# Mutating an antibody Fv against a bacterial DUF4440 protein

An aspartate sits in a surface loop of this bacterial DUF4440 domain-containing protein, flanked by the ends of two helices and a glycine-rich loop that carries a lysine. The binder considered here was an antibody Fv directed at that patch. All structures were computational predictions, and every outcome came from scoring their interfaces rather than from measurement.

Target: MKYLLTIVMLSCLHVAVAQTKDEAAVGRAVESLRKAMIAADKAELSRLTAEKLSYGHSSGKVEDKAAFIQSLVSGQSDFVTIDLTDQTIAVTGGTAIVRHTLSAKSNDGGKPGTVHLHIMLAWSKEGGQWKLAGRQAVKIPQQ

Starting Fv: VH: QVQLQHSGGGLEQPGGSLRISCAASGFTVREHWMSWVRQAPGKGLQWVSTIHKGEGGTHYADSVRGRFTVSRDTSKNMVYLQMNSLRVEDTALYYCVKNYSSPDFWGQGTLVTVSS VL: DIQMTQSPATLSVSPGETVTLSCRASQSISDYLAWYRHKAGQAPMILVSGASTRASGAPARFSGSGYGTEFTLTITSLQSEDFAVYYCLQYDNIRRTFGQGTKVEVK

This is the structural model for those sequences.
């Protein structure tokens, strides 16, 4: 009885510690992605994204990894600022679901604008690193 | 305070090459759109090329595509225009421009003359 | 590329007059239109962006209007520094194009 309860308690503690470390790692990856998108940093964008990335815009347009990176590098998509709020991270094994509100100043193709979106990110752990496997944005209804 | 200092202009022969430069202060060129705009004698303004922030996707007017290359050196905060296979029609005053919509800043320009 | 056509090509006027310059785009550019003043020996100066938003540092006598394909710049009470060439610029796409210019000269 005592040894079984102790083993169960230690196993729960190890799971909780591992989940906390993964949540922190995913949070760092999200912050790195935010910075890389603002900077249009090709190397960082490539490092943070899975080869089979599916990147969904609020318009319904879907880009693969090459198109996503090229859109930012070319300036057809251009984030001047990105503010992320109300972020949640749920880790299940090697998968993480991140949700947040994105508020941004944009300059797509040199045309200033603003964006307010609800975002879902799907991250997959690959070789010990978290990579963005999917993203979907939806518009936030205004007033 | 934003400043754009031009250098590297001069005289060249048709078919020759020349690199012109723009040194920036008061901002980081890697963080902004940077453009080249030119004015040939007696002509209007013509957009030549643009380099986007970050890894720097490049864009060119059709008249210079394949002959001109825009680039930058982020450690020196410099923007360059490498002009190859020069033609007489490339004779112009060349302006370096930061964020060439509002707000923008224009350098004073550097003269490139292409003649035999 | 989007062609920008300015009219008139030249305008001869006296100081203190009010003038209107026109710019037409070959396709709709929404309001992605800027106006520049270019005095000889100086860099171009932005006056208006977004078709109607006066740029910071631009004198209040400059105002722009238009949407789609037809745009105007109005200069009230011309000053000596306003005798220059004026350009419109479309920035609806990355491949920017200028109009050919309108020269405003003293009568």
């Amino acid at each position: 009885m005592k040894y079984l309860l102790t083993i169960v308690m230690l196993s729960c503690l190890h799971v909780a510690v591992a989940q906390t470390k993964d949540e922190a790692a995913v949070g760092r990856a999200v912050e790195s992605l935010r910075k890389a998108m603002i900077a249009a940093d090709k190397a960082e964008l490539s490092r943070l994204t899975a080869e089979k990335l599916s990147y969904g815009h609020s318009s319904g347009k879907v880009e693969d990894k090459a198109a996503f990176i090229q859109s930012l590098v070319s300036g057809q998509s251009d984030f001047v600022t990105i503010d992320l709020t109300d972020q949640t991270i749920a880790v299940t094994g090697g998968t993480a679901i991140v949700r947040h509100t994105l508020s941004a100043k944009s300059n797509d193709g040199g045309k200033p604008g603003t964006v307010h979106l609800h975002i879902m990110l799907a991250w997959s752990k690959e070789g010990g690193q978290w990579k963005l496997a999917g993203r979907q944005a939806v518009k936030i209804p205004q007033q | 305070q934003v400043q754009l200092q031009h250098s590297g202009g001069g005289l060249e022969q048709p078919g020759g090459s020349l690199r012109i430069s723009c040194a920036a202060s008061g901002f980081t060129v890697r963080e902004h759109w940077m453009s080249w705009v030119r004015q040939a004698p007696g002509k209007g303004l013509q957009w030549v090329s643009t380099i986007h922030k970050g890894e720097g996707g490049t864009h060119y007017a059709d008249s210079v595509r394949g002959r001109f290359t825009v680039s930058r050196d982020t450690s020196k905060n410099m923007v360059y225009l490498q002009m190859n296979s020069l033609r007489v029609e490339d004779t112009a005053l060349y302006y370096c421009v930061k964020n060439y919509s509002s707000p923008d800043f224009w350098g004073q320009g550097t003269l490139v003359t292409v003649s035999s | 590329d989007i062609q920008m056509t300015q009219s008139p090509a030249t305008l001869s006027v006296s100081p203190g007059e009010t003038v209107t310059l026109s710019c037409r785009a070959s396709q709709s550019i929404s309001d992605y239109l800027a106006w520049y003043r270019h005095k000889a020996g100086q860099a171009p100066m932005i006056l208006v962006s977004g078709a109607s938003t006066r740029a910071s540092g631009a004198p209040a006598r400059f105002s722009g209007s238009g949407y789609g394909t037809e745009f105007t710049l109005t200069i009230t009470s011309l000053q000596s520094e306003d005798f220059a060439v004026y350009y419109c610029l479309q920035y609806d796409n990355i491949r920017r194009t200028f109009g050919q210019g309108t020269k405003v000269e003293v009568k």

Binder residues are marked HC (heavy chain) or LC (light chain), and unmarked residues belong to the target. Numbering runs sequentially along each chain rather than following an antibody scheme.

In the starting model, HC Lys53 formed a salt bridge with Asp78 and hydrogen-bonded to the backbone of Ile38 and Phe79. HC Trp33 also bonded to Asp78 and lay against Gly75 and Gly109. LC Asp92 paired with Lys111, which was flanked by LC Tyr32 and LC Tyr91. Each design was built from, and compared with, the best one so far, called the template.

## Design 1: HC p.Gly54Thr/p.Gly56Phe

Replacing these two CDR-H2 glycines made predicted binding stronger, and the design became the template. HC Gly54 had shared a backbone hydrogen bond with Ala39, whereas threonine only grazed that region. HC Gly56 had scarcely reached Val73, but phenylalanine packed against both Val73 and Lys42. Covering this nonpolar surface plausibly helped, although the two mutations were not separated.

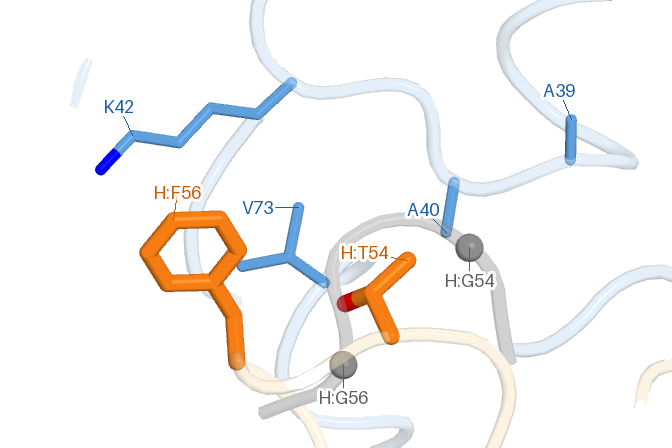
HC p.Gly54Thr/p.Gly56Phe near Ala39, Lys42 and Val73, with old side chains gray, new ones orange and target residues blue. The close-ups each come from a single predicted structure, whose polar contacts are dashed; only those that persist from model to model count as bonds in the text.

## Design 2: HC p.Phe56Gly/p.Gly57Ser; LC p.Arg95Ser

With these mutations in CDR-H2 and CDR-L3, the design ranked far lower. No reliable pose emerged. The template's HC Phe56 ring was gone, and HC Gly57, whose backbone had bonded to Val73, now bore a side chain. LC Arg95 had made no consistent contact, so the heavy-chain changes were the likelier cause.

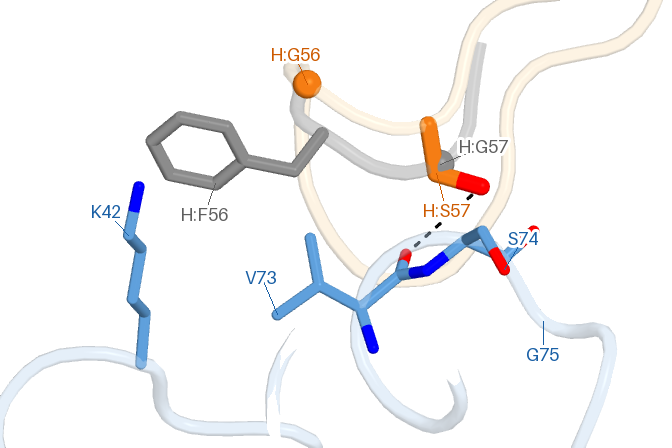
HC p.Phe56Gly/p.Gly57Ser near Lys42, Val73 and Ser74.

## Design 3: HC p.His52Phe/p.Lys53Arg/p.Tyr100Phe

This triple mutant of CDR-H2 and CDR-H3 scored above the template and replaced it. HC Phe52 gave up histidine's hydrogen bond to Asp78 but extended its packing to Val73 and Ser74. HC Arg53 kept the Asp78 salt bridge and the Ile38 backbone bond, though not the bond to Phe79. Position 100 of HC lost a backbone bond to Asn107, while HC Thr54 gained one to the Val73 backbone. Broader helix coverage may have outweighed the losses, but no mutation could be credited alone.

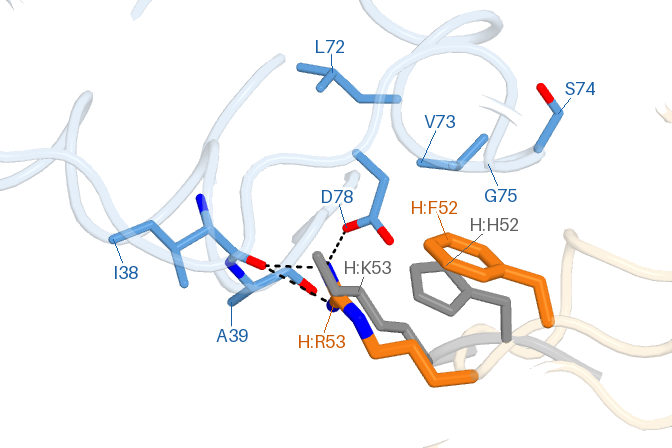
HC p.His52Phe/p.Lys53Arg near Ile38, Val73 and Asp78.

## Design 4: HC p.Phe56Gly/p.Gly57Lys

This CDR-H2 pair was predicted to destabilize the complex greatly. HC Lys57 packed on Val73 and Ser74, which glycine had only brushed. However, HC Gly56 could not replace the ring's contacts with Lys42 and Val73, and HC Thr54 lost its hold on Val73. A flexible lysine was apparently a poor substitute for the neighboring aromatic ring.

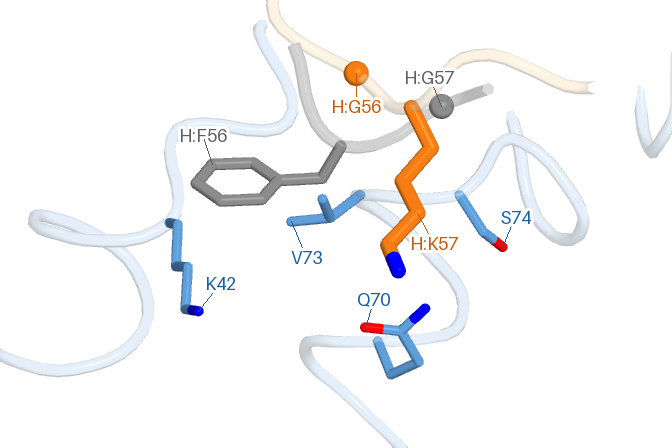
HC p.Phe56Gly/p.Gly57Lys near Lys42, Val73 and Ser74.

## Design 5: HC p.Trp33Thr/p.Ser101Tyr

Predicted binding was weaker after these mutations in CDR-H1 and CDR-H3. HC Trp33 had covered Gly75, Gly109 and Gly110, whereas threonine bonded to Asn107. HC Tyr101 reached further than serine, packing on Gly110 and Pro112 and bonding to the loop backbone. The pose shifted, taking HC Phe52 away from Val73, Ser74 and Asp78. Glycines expose flat backbone that suits a broad ring, so losing the indole may have unseated the Fv.

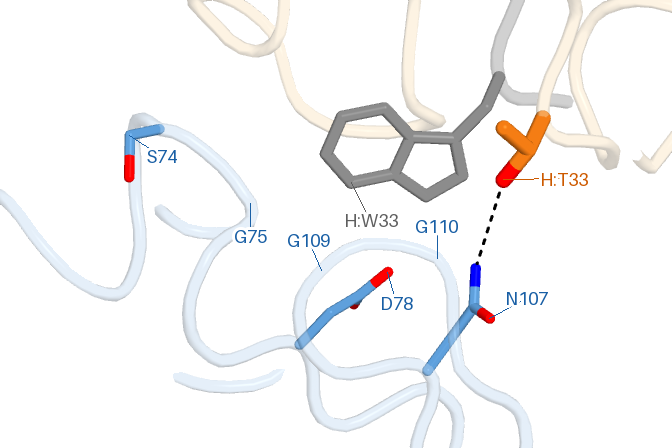
HC p.Trp33Thr near Gly75, Asn107, Gly109 and Gly110.

## Design 6: LC p.Tyr32Leu/p.Ile94Thr

The design bearing these CDR-L1 and CDR-L3 mutations scored far below the template. Its placement on the target was uncertain. Previously, LC Tyr32 had lain against Lys111, and LC Ile94 against Gln76 and Gly109. Both replacements were smaller and offered less surface for packing, a possible reason for the decline.

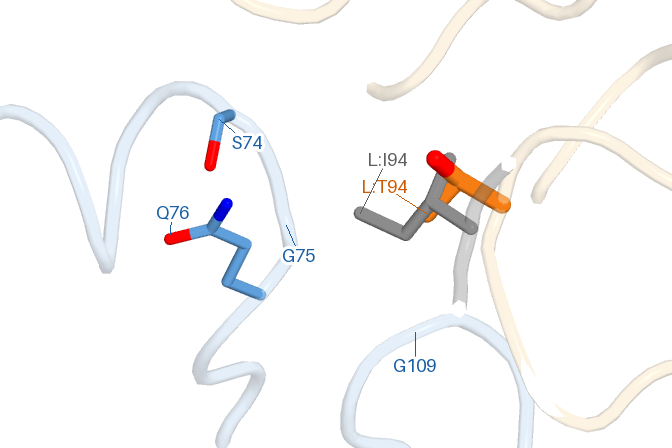
LC p.Ile94Thr near Gln76 and Gly109.

## Design 7: HC p.Arg53Ile; LC p.Asp92Thr

Mutating these charged residues of CDR-H2 and CDR-L3 made predicted binding much weaker. The model did not settle on a dependable pose. Isoleucine could not reproduce the salt bridge from HC Arg53 to Asp78, nor threonine that from LC Asp92 to Lys111. Removing both ion pairs probably accounted for the result.

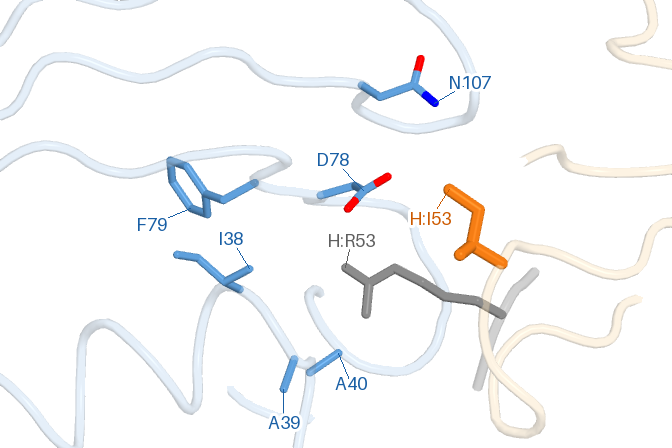
HC p.Arg53Ile, overlaid on the template's pose, near Ile38 and Asp78.

## Design 8: HC p.Thr54Tyr; LC p.Tyr32Glu

This combination in CDR-H2 and CDR-L1 ranked far lower. No trustworthy arrangement was found. HC Thr54 had fitted against Val73, where tyrosine may have been too bulky. Glutamate at LC position 32 offered a charge complementary to Lys111, but removed the ring that had packed against it.

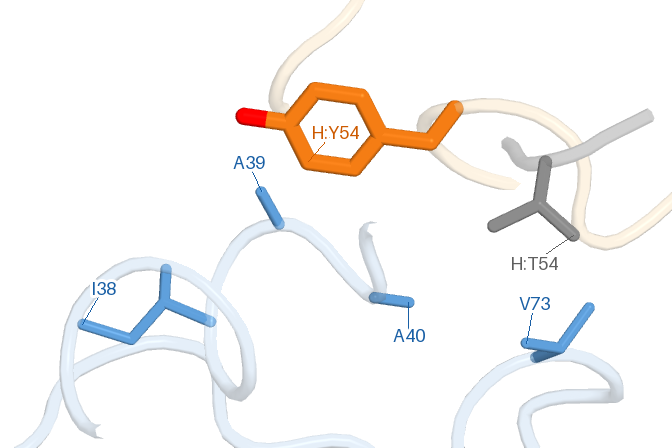
HC p.Thr54Tyr near Ala39, Ala40 and Val73.

## Design 9: HC p.Thr28Ser/p.Phe52His; LC p.Ile94Phe

Together, these three mutations were predicted to destabilize the complex substantially. HC His52 regained its bond to Asp78 but lacked phenylalanine's packing on Val73 and Ser74, and HC Thr54 also left Val73. LC Phe94 added Gly75 to the contacts isoleucine had made. Neither residue at HC position 28, in CDR-H1, steadily touched the target. The contacts did not clearly explain so large a decline.

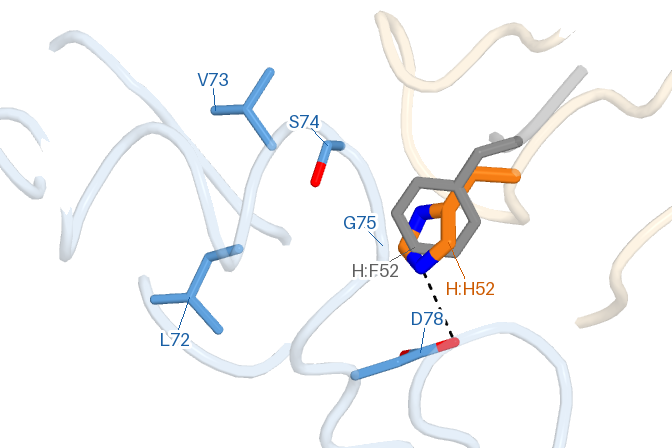
HC p.Phe52His near Val73, Ser74, Gly75 and Asp78.

## Design 10: HC p.Arg53Trp; LC p.Asp92Gln

The tryptophan and glutamine mutant scored well below the template, a large decline. Its pose could not be assigned with confidence. Both new side chains could form hydrogen bonds, but neither carried a charge to pair with Asp78 or Lys111. As in design 7, this suggested that at least one of the salt bridges mattered.

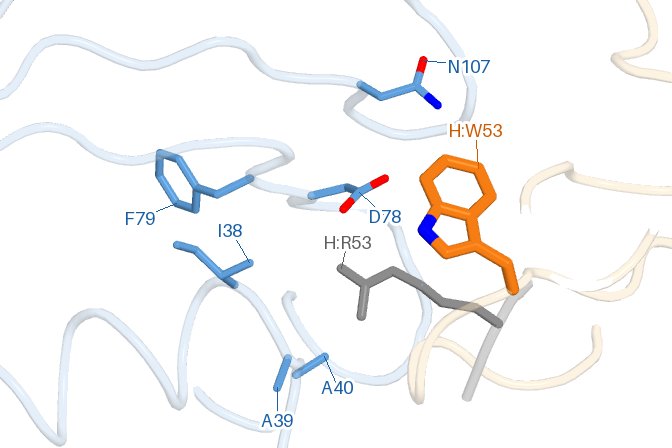
HC p.Arg53Trp, overlaid on the template's pose, near Asp78 and Phe79.

## Design 11: HC p.Phe100Tyr; LC p.Asp92Asn

Restoring the CDR-H3 tyrosine while introducing a CDR-L3 asparagine gave weaker predicted binding. HC position 100 had no lasting target contact either way. LC Asn92 preserved the backbone hydrogen bond to Lys111 but lost the salt bridge. Because asparagine closely matches aspartate in shape, the missing charge was the most likely explanation.

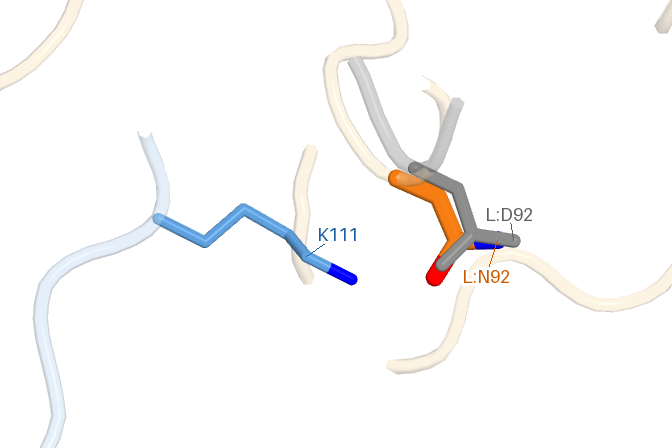
LC p.Asp92Asn beside Lys111.

## Design 12: HC p.Phe52Trp/p.Arg53Tyr/p.Phe56Leu

These three CDR-H2 mutations left the design ranked far lower. HC Trp52 traded Val73 for Ala40 and hydrogen-bonded to Asp78. HC Tyr53 merely packed on Ala39, without arginine's salt bridge or its bond to Ile38. HC Leu56 kept Val73 but lost Lys42. A neutral hydrogen bond to Asp78 seemingly could not offset these losses.

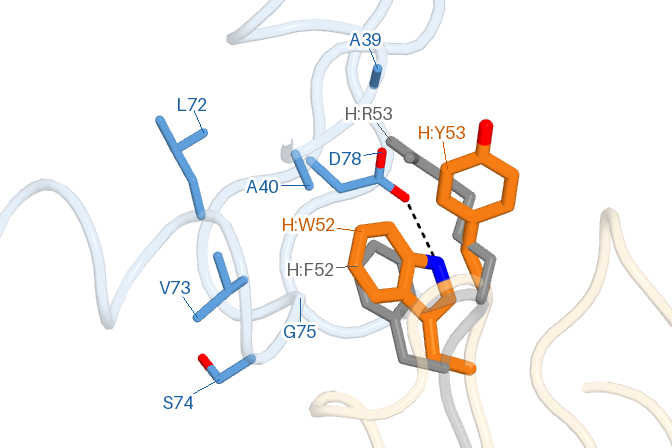
HC p.Phe52Trp/p.Arg53Tyr near Ala39, Ala40 and Asp78.

## Design 13: HC p.Phe52Leu/p.Phe56Leu; LC p.Tyr32Phe

Predicted binding was much weaker with these two leucines and the light-chain phenylalanine. LC Phe32 still packed on Lys111. HC Leu52, however, only skimmed Val73, Ser74 and Gly75, and HC Leu56 made no sustained contact. HC Thr54 lost Val73 as well. The main cost probably lay in CDR-H2, where nonpolar character alone did not preserve packing.

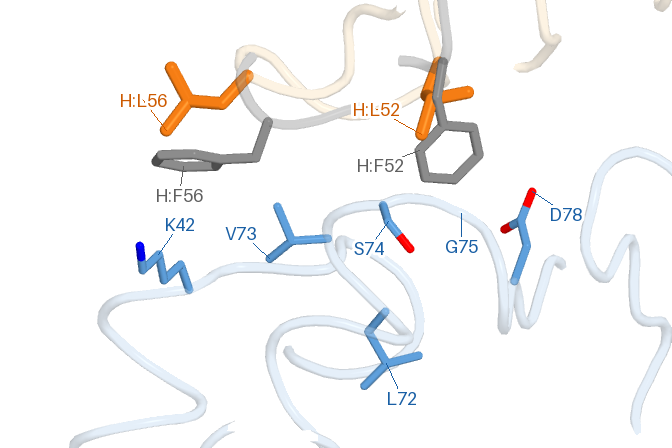
HC p.Phe52Leu/p.Phe56Leu near Lys42, Val73 and Asp78.

## Design 14: HC p.Phe52Ser/p.Glu55Gly

With these two smaller CDR-H2 residues, the design scored far above the template and took its place. HC Ser52 gave up the ring's packing and only brushed Ser74, while HC position 55 had no steady contact before or after. HC Trp33 regained its bond to Asp78, and HC Arg53 added packing on Asp78 and a bond to the Phe79 backbone. HC Thr54 and HC Phe56 now lay against Ala40 rather than Val73.

Serine may have made room around Asp78, while glycine may have relaxed the loop and removed a charge that had initially sat near Asp41. These remained inferences, since the mutations came together and design 4 had gained the same contacts with Asp78 and Phe79 without benefit.

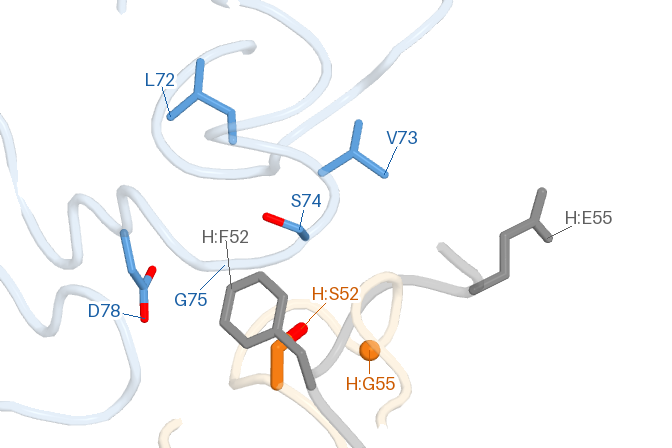
HC p.Phe52Ser/p.Glu55Gly near Ser74, Gly75 and Asp78.

## Design 15: HC p.Arg53Leu; LC p.Ile94Tyr

This pair was predicted to destabilize the new template's complex severely. HC Leu53 packed on Asp78, Val80 and Asn107 and bonded to Asp78 through its backbone, but lacked the salt bridge and the bonds to Ile38 and Phe79. LC Tyr94 lost isoleucine's packing on Gln76 and Gly109. The pose moved, and HC His59 no longer packed on Ser74. Nonpolar contact apparently did not compensate for arginine's polar network.

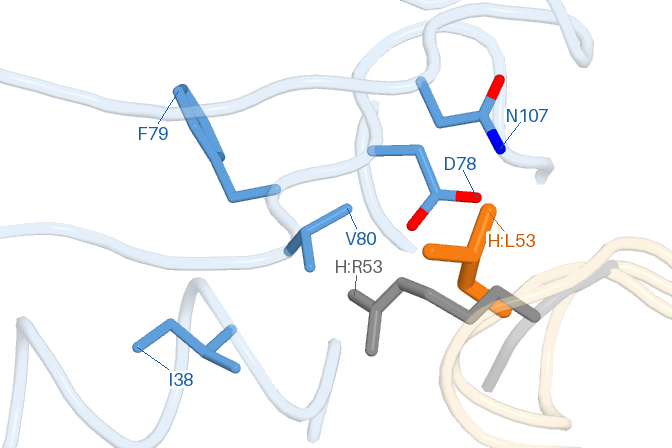
HC p.Arg53Leu near Asp78, Val80 and Asn107.

## Design 16: HC p.Arg53Tyr/p.Thr54Ala/p.Phe56Leu

The design with these three CDR-H2 mutations ranked far lower. It yielded no dependable pose. Tyrosine removed the charge facing Asp78, while the other mutations shortened side chains that had packed on Ala39 and Ala40. Either loss could have contributed.

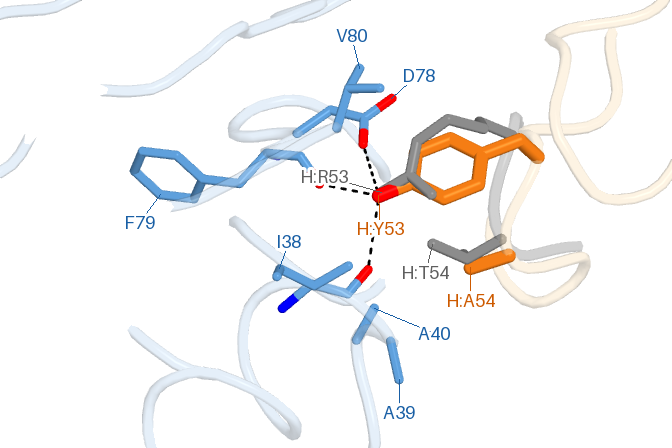
HC p.Arg53Tyr/p.Thr54Ala near Ala39, Ala40 and Asp78.

## Design 17: HC p.Arg53Glu/p.Phe56Tyr; LC p.Tyr32Phe

Combining this charge reversal with two aromatic exchanges made predicted binding far weaker. The pose was again uncertain. The exchanges retained the rings that had contacted Ala40 and Lys111. HC Glu53, however, put a negative charge where arginine had met Asp78, making repulsion a likely cause.

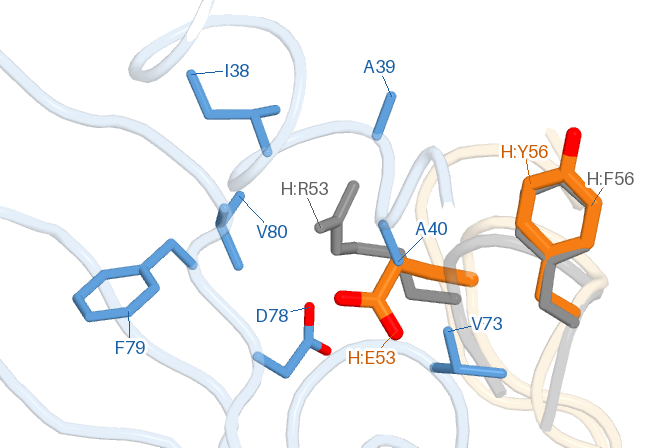
HC p.Arg53Glu/p.Phe56Tyr, overlaid on the template's pose, near Ala40 and Asp78.

## The resulting Fv and its target site

Design 14 was the best overall, ranking far above the starting Fv with a confidently predicted interface. It carried HC p.His52Ser/p.Lys53Arg/p.Gly54Thr/p.Glu55Gly/p.Gly56Phe/p.Tyr100Phe and an unchanged light chain.

Final Fv: VH: QVQLQHSGGGLEQPGGSLRISCAASGFTVREHWMSWVRQAPGKGLQWVSTISRTGFGTHYADSVRGRFTVSRDTSKNMVYLQMNSLRVEDTALYYCVKNFSSPDFWGQGTLVTVSS VL: DIQMTQSPATLSVSPGETVTLSCRASQSISDYLAWYRHKAGQAPMILVSGASTRASGAPARFSGSGYGTEFTLTITSLQSEDFAVYYCLQYDNIRRTFGQGTKVEVK

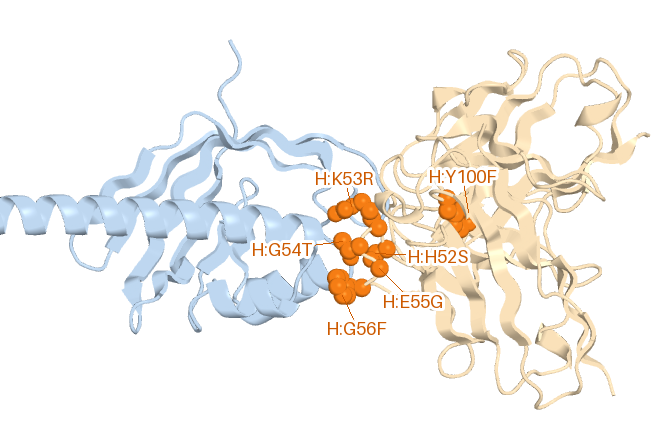
The final complex, with the target pale blue, the binder pale orange and side chains differing from the start as orange spheres.

The predictions favored a charged partner for each of two target residues. Asp78 was best served by HC Arg53, which also reached the backbone of Ile38 and Phe79. Lys111 was best served by LC Asp92, with aromatic rings at LC positions 32 and 91 alongside.

Between these anchors, the models favored HC Trp33 across Gly75, Gly109 and Gly110, and LC Ile94 against Gln76 and Gly109. HC Gly57, HC His59, HC Ser101 and LC Arg96 supplied hydrogen bonds to exposed target backbone. In CDR-H2, the preferred combination placed HC Thr54 and HC Phe56 against Ala40, with small residues at HC positions 52 and 55.

The predictions argued against neutralizing either charged partner, reversing the charge facing Asp78, or shrinking HC Trp33 or HC Phe56. Because every design combined mutations, these preferences were firmer for the combinations than for any single residue.